Interviewer: The target is a ubiquitin-like domain-containing protein from Steinernema hermaphroditum: MFMTEQSLLLYVICLGPDNQELHARINIRCEMNYVRQEYARHFGYNPDMLTIFYKDREVGGHDTPMTLGMTGLNEELEFYTHSIGDPFE

The starting binder is a nanobody, numbered sequentially along its chain: QVQLVESGGGLVQAGGSLRLSCAASERIFGNRYMGWFRQAPGKEREFVAAIDRSGDSTDYADSVKGRFTISRDNNKNTISLQMNSLKPEDTAVYYCAARLGSRGLRIVRFWRHWGQGTQVTVSS

Modelled complex:
């Protein structure tokens, strides 16, 4: 059975502070750096100041939904606007 | 700068009550969920209670349900844990925590911001 690119799309909820949410459908091979850039652009953050978590994993720029093991239903990415333990928080 | 600071711990006799408080910085208080965890000597840290930003959604560990109440004061950027009918098995260091996501609220390693803890000791 030949699968189309659309069968590789995921629904992802990008959660930030103060109820800043961005809902997206992304390709299972989309690099998280692109998601980081889009979230930063949408809410006006410096993308370098965002730390992204999926469950217990800190997400790298080259991670994808596939490398993170996402299952495709209402996945959550957590966008923290400062590094954990930043003394200026 | 400290992001979460617990207070209100102490020594109390079994059957007594304590109220814990957790002050959060404004940045931390913007997280969707805040909660309480505890760690007894020689045991792993375990979930106690969680409350969402609105205060409308709460969750409790079975072992504390009906005895403990989590609450939230958005004017003071604090959450509290009212602990009634305390038992010796409630003896632990209690930690305040915060996170953005809603999946796996009881899973310790999914929480991102942590306080340094406050000791609660319940004597028989």
């Amino acid at each position: 059975m030949f699968m189309t690119e659309q069968s590789l799309l995921l629904y992802v909820i990008c959660l930030g502070p103060d109820n800043q949410e961005l809902h997206a459908r992304i390709n299972i091979r989309c690099e998280m750096n692109y998601v980081r850039q889009e979230y930063a652009r949408h809410f006006g953050y410096n993308p370098d100041m965002l730390t992204i978590f999926y469950k217990d994993r800190e997400v790298g720029g080259h991670d994808t939904p596939m490398t993170l093991g996402m299952t495709g239903l209402n996945e959550e990415l957590e966008f923290y606007t400062h590094s954990i333990g930043d003394p200026f928080e | 700068q400290v992001q979460l600071v617990e207070s209100g711990g102490g020594l109390v006799q079994a059957g007594g009550s304590l109220r814990l408080s957790c002050a959060a910085s404004e940045r931390i208080f913007g997280n969707r969920y805040m909660g309480w965890f505890r760690q007894a000597p020689g045991k792993e840290r375990e979930f106690v209670a969680a409350i969402d930003r609105s205060g409308d959604s709460t969750d409790y560990a079975d072992s504390v349900k009906g005895r403990f109440t989590i609450s939230r004061d958005n004017n003071k950027n604090t959450i509290s844990l009212q602990m009634n009918s305390l038992k010796p098995e409630d003896t632990a260091v209690y930690y305040c925590a915060a996170r953005l996501g809603s999946r796996g609220l009881r899973i310790v390693r999914f929480w991102r911001h942590w306080g340094q803890g406050t000791q609660v000791t319940v004597s028989s």

How does it sit?

Designer: Every structure and binding outcome here is computed rather than measured. CDR3 lies along the target's E76 to Y80 strand and reaches its K55 and D56 loop. CDR1 and CDR2 meet target D18, and binder R32 pairs with target E21. Each mutant is compared with the parent, the best design so far.

Interviewer: How should G to W at position 30 rank?

Designer: Binder G30 hydrogen-bonds to target D18, backbone to backbone. The mutant is predicted far below the parent, with no reliable placement. Such a close approach may leave no room for a side chain.

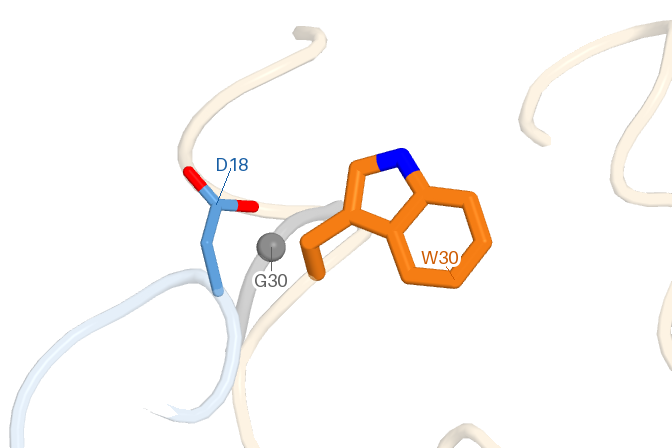
G to W at position 30, overlaid on the parent's pose near target D18, with the old residue gray, the new orange and the target blue. In every panel, a dashed line is a polar contact in that particular model; the description keeps to bonds found in a majority of the models.

Interviewer: Does L to T at position 100 push affinity up or down?

Designer: Binder L100 rests against target L15, G16 and E78 through Y80, its backbone bonding to Y80. Predicted affinity goes sharply down, and the pose is uncertain. Threonine's short, branched side chain probably fits this patch poorly.

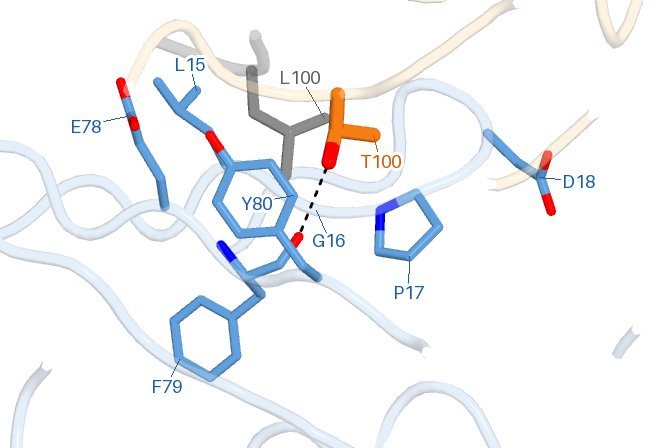
L to T at position 100, near target L15, G16 and Y80.

Interviewer: What is expected of G to E at position 101?

Designer: Binder G101 only grazes target L15, E76 and E78. Binding is expected to be severely impaired, with no convincing complex. Both added bulk and a negative charge beside those glutamates could contribute.

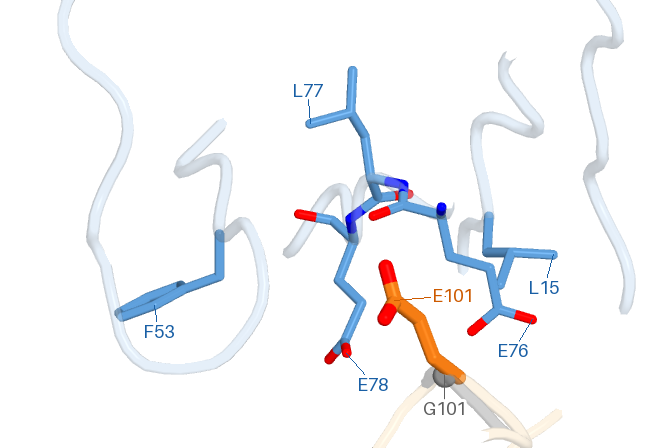
G to E at position 101, overlaid on the parent's pose near target L15, E76 and E78.

Interviewer: I need something at least as good as the parent. Does F to W at position 110 clear that bar?

Designer: Binder F110 lies against target K55 and D56. Yes, the mutant is predicted to surpass the parent, and takes its place. Tryptophan touches the same residues, perhaps covering them more fully with its larger ring system.

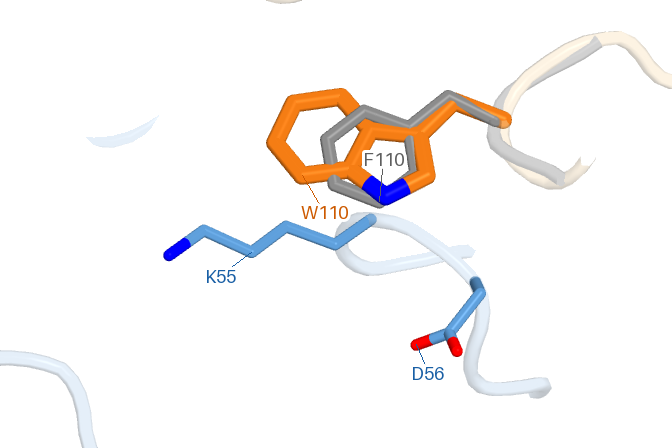
F to W at position 110, beside target K55 and D56.

Interviewer: Where does R to P at position 103 rank?

Designer: Binder R103 hydrogen-bonds to target N74's backbone, and its own backbone bonds to target E76. The prediction puts this far below the parent, without a dependable pose. Proline lacks an amide hydrogen and restricts the backbone, which may disrupt that pairing.

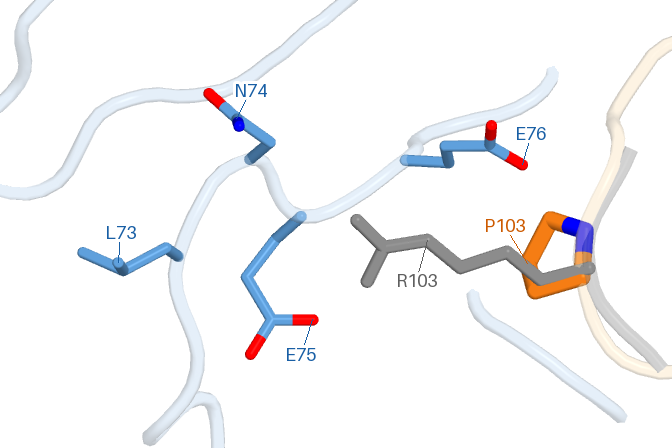
R to P at position 103, overlaid on the parent's pose near target N74 and E76.

Interviewer: Which way does affinity move with G to T at position 30, R to K at 32 and G to K at 101?

Designer: Binder G30 bonds to target D18, R32 forms a salt bridge with target E21, and G101's backbone now bonds to target E78. Modelled affinity falls steeply, and no clear pose emerges. Losing either glycine could matter, but the effects cannot be separated.

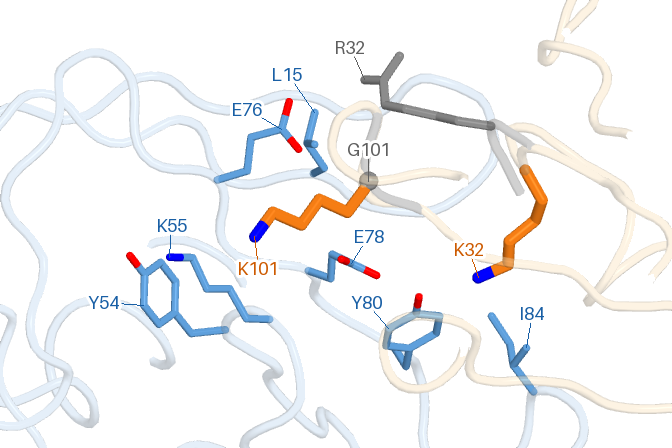
G to K at position 101 and R to K at 32, overlaid on the parent's pose near target E76, E78 and Y80.

Interviewer: What do you expect from G to R at position 30, R to Y at 32 and W to Y at 110?

Designer: The old residues meet target D18, E21, and K55 with D56, respectively. Expected binding is greatly impaired, and the placement is unresolved. Crowding at 30 or losing the charge at 32 is plausible, though neither is isolated.

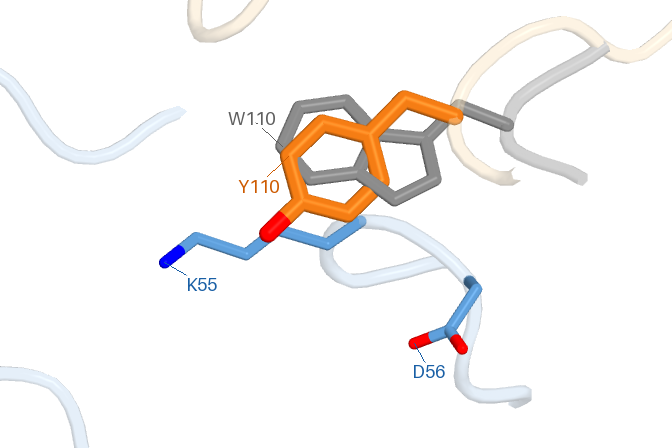
W to Y at position 110, beside target K55 and D56.

Interviewer: Does L to T at position 100, with G to L at 101 and R to H at 112, clear the bar?

Designer: Binder L100 and G101 hold the target strand, while R112 leans on target F53 and Y80. No, it is predicted to fall far short, with no trustworthy pose. The threonine, unfavorable alone earlier, may be part of the reason.

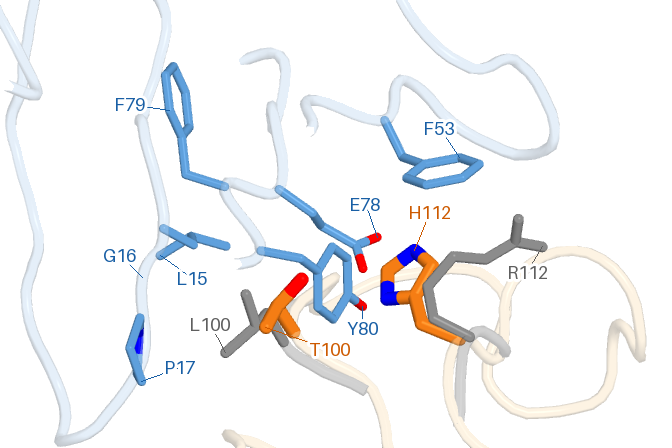
L to T at position 100 and R to H at 112, overlaid on the parent's pose near target L15, F53 and Y80.

Interviewer: How does R to W at position 112 rank?

Designer: Binder R112 lies against the target aromatics F53 and Y80. The mutant is predicted far below the parent and finds no settled placement. A rigid indole may be unable to follow the surface as arginine does.

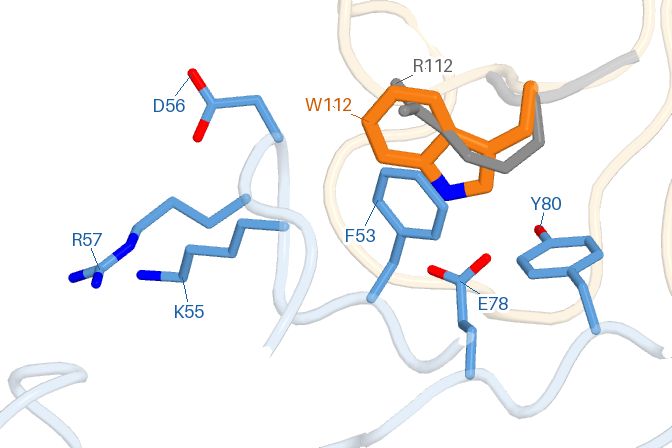
R to W at position 112, overlaid on the parent's pose near target F53 and Y80.

Interviewer: Is affinity up or down with R to G at position 27, R to S at 109 and R to Y at 112?

Designer: Binder R27 has no consistent contact, R109 forms a salt bridge with target D56, and R112 meets target F53 and Y80. Predicted affinity is far down. Binder G27 brushes target F88, S109 only skims target K55 and D56, and Y112 keeps the aromatic contacts. Binder R53 also stops nestling against target D18. Removing positive charges facing an acidic target may contribute.

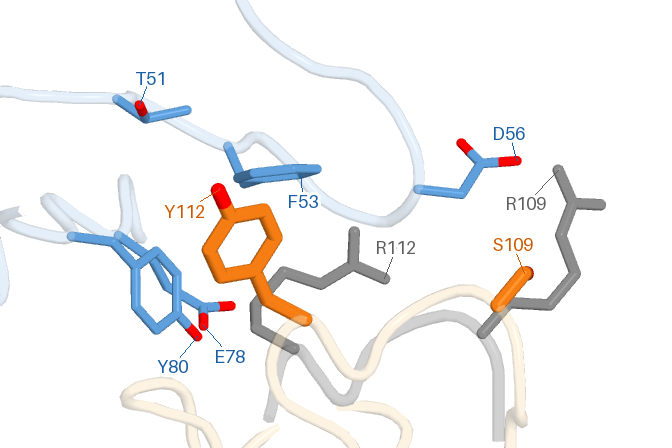
R to Y at position 112 and R to S at 109, near target F53, D56 and Y80.

Interviewer: What is the outlook for N to G at position 31, R to N at 53 and L to N at 100?

Designer: Binder N31 grazes target Y80, R53 touches target N19 and forms a salt bridge with D18, and L100 covers the target patch around G16 and Y80. Predicted binding improves, making this the parent. Binder G31 lightly touches target G16 and D18, while N53 hydrogen-bonds to target N19. Binder N100 stays against target G16 and Y80, bonds through its backbone to target E78 and Y80, and hydrogen-bonds to target F79's backbone. Binder G30 gains a backbone bond to target N19, and R103 settles against target N74. The richer hydrogen bonding may explain the gain, but no single substitution can be credited.

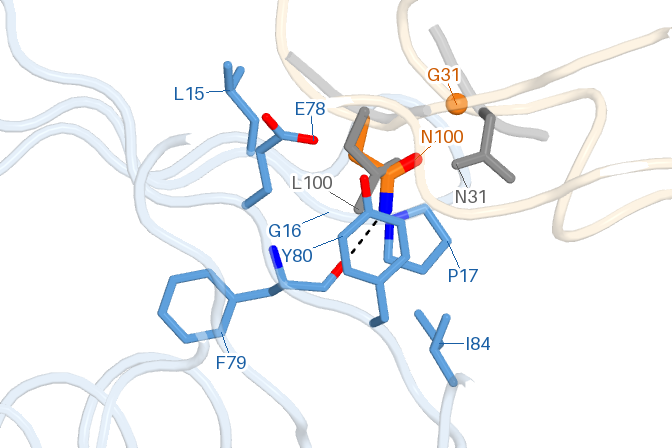
L to N at position 100 and N to G at 31, near target G16, E78, F79 and Y80.

Interviewer: Is G to K at position 30 at least as good as that parent?

Designer: Binder G30 now bonds to the backbones of target D18 and N19. No, the prediction falls far short, with no credible pose. Even beside an aspartate, space or backbone freedom seems to matter more than charge.

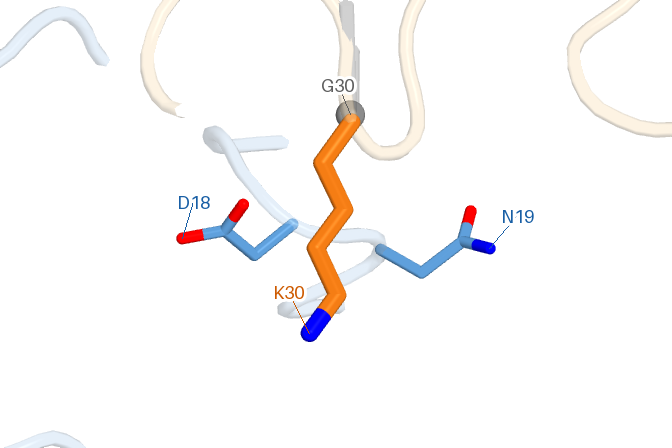
G to K at position 30, overlaid on the parent's pose near target D18 and N19.

Interviewer: Where would you rank N to Y at position 100?

Designer: Binder N100 hydrogen-bonds along target E78 to Y80. The mutant is predicted below the parent. Tyrosine touches target L15 through P17 and Y80 and keeps the E78 bond, but loses those to F79 and Y80. Binder G30 also loses its bond to target D18. Broader contact apparently fails to compensate.

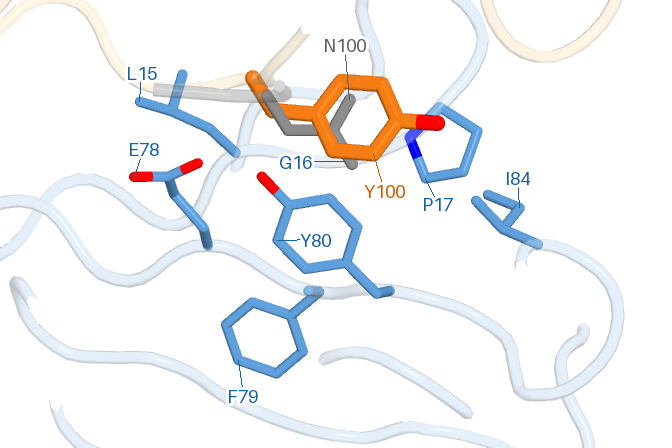
N to Y at position 100, near target L15, P17, F79 and Y80.

Interviewer: Does R to P at position 112 raise or lower affinity?

Designer: Binder R112 now touches target I84 as well as F53 and Y80. Computed affinity drops heavily, leaving the pose uncertain. Proline probably lacks the reach and may distort the loop.

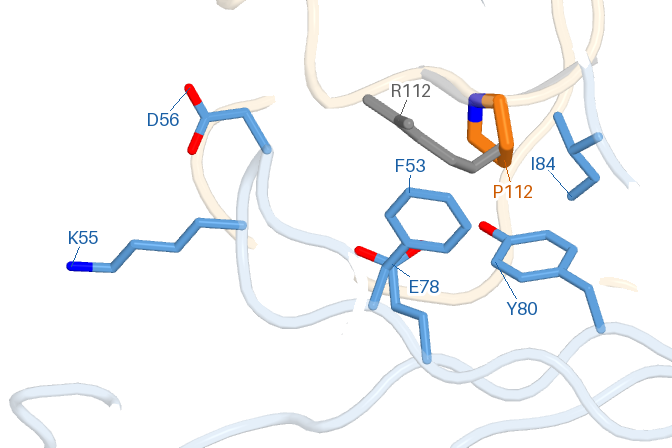
R to P at position 112, overlaid on the parent's pose near target F53, Y80 and I84.

Interviewer: What is expected from R to K at position 27, G to R at 30 and R to K at 99?

Designer: In this parent, binder R27 touches target P17 and T81, hydrogen-bonds to target Y45 and pairs with D18's charge. Binder G30 bonds to target D18 and N19, and R99 forms a salt bridge with target E78. Predicted binding is badly impaired, with no reliable arrangement. The lysines preserve charge, so I suspect the glycine's loss, though they may contribute too.

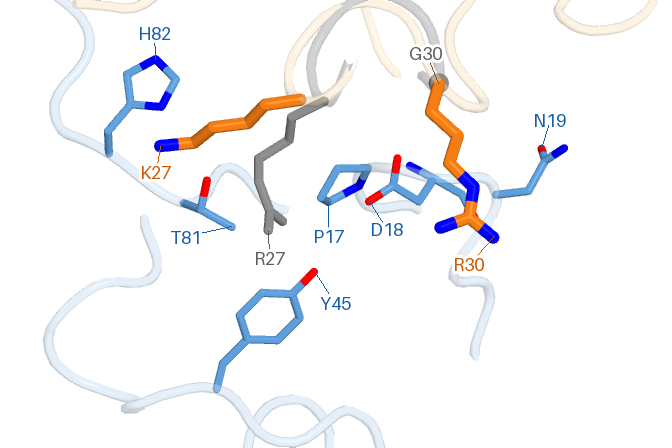
R to K at position 27 and G to R at 30, overlaid on the parent's pose near target D18, N19 and Y45.

Interviewer: Does R to L at position 112 meet the parent's standard?

Designer: Binder R112 spans target F53, Y80 and I84. No, modelled binding falls far short. The nanobody adopts a different pose, with leucine against target L15 through P17, E78 and Y80. Hydrophobicity alone seems insufficient to hold the original arrangement.

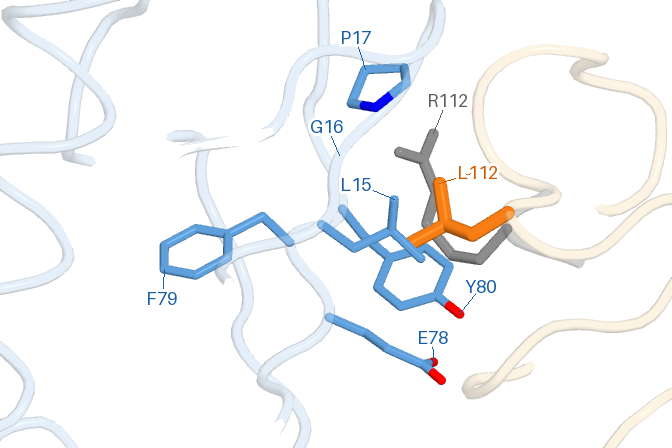
R to L at position 112, with the parent overlaid on the new pose near target L15, P17 and Y80.

Interviewer: How should R to I at position 109 rank?

Designer: Binder R109 now rests on target F88. The mutant is predicted far below the parent. Isoleucine meets target D86 and the pose shifts, costing binder R32 its salt bridge with target E21 and R103 its contacts with target N74. Arginine here may help orient the whole nanobody.

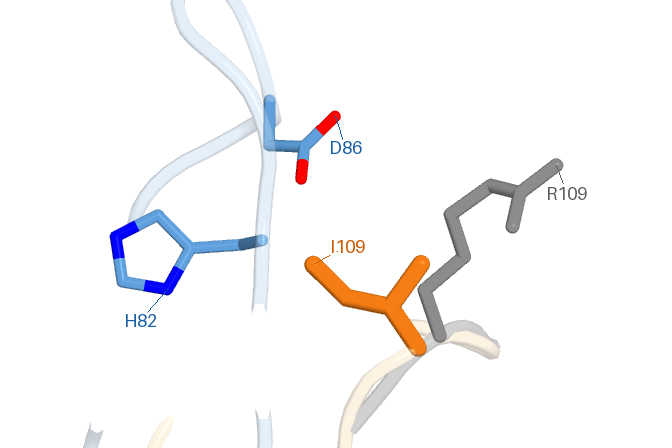
R to I at position 109, with the parent overlaid on the new pose near target H82 and D86.

Interviewer: Which design is best overall?

Designer: The one carrying N to G at position 31, R to N at 53, L to N at 100 and F to W at 110. It has a confidently modelled interface and is predicted to bind far better than the start: QVQLVESGGGLVQAGGSLRLSCAASERIFGGRYMGWFRQAPGKEREFVAAIDNSGDSTDYADSVKGRFTISRDNNKNTISLQMNSLKPEDTAVYYCAARNGSRGLRIVRWWRHWGQGTQVTVSS

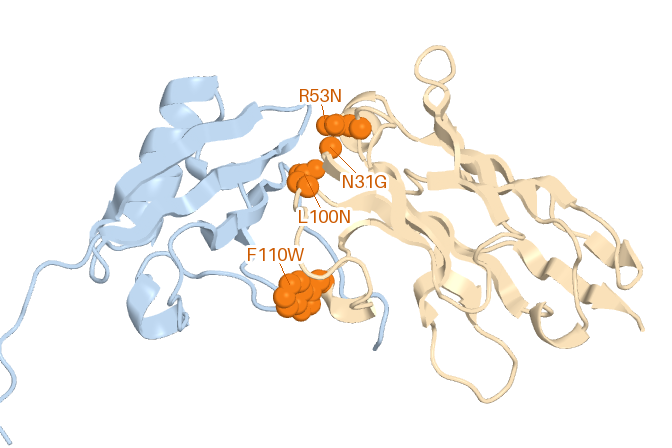
The final complex, with the target pale blue, the binder pale orange and the substituted side chains as orange spheres.

Interviewer: So what does this target want from a binder?

Designer: The predictions favor binder residues 100 to 103 hydrogen-bonding along target N74 to Y80, with glycine at 101, and glycine at 30 against target D18 and N19. They favor asparagine at 100 alongside binder G31 and N53, and tryptophan at 110 over target K55 and D56. Arginine is preferred at 112, against target F53, Y80 and I84, and at 109, beside target F88. Binder R27, R32 and R99 pair with the target's acidic residues, though none is tested alone. The predictions argue against side chains at 30 or 101, threonine or tyrosine at 100, proline at 103, isoleucine at 109, and aromatics, leucine or proline at 112.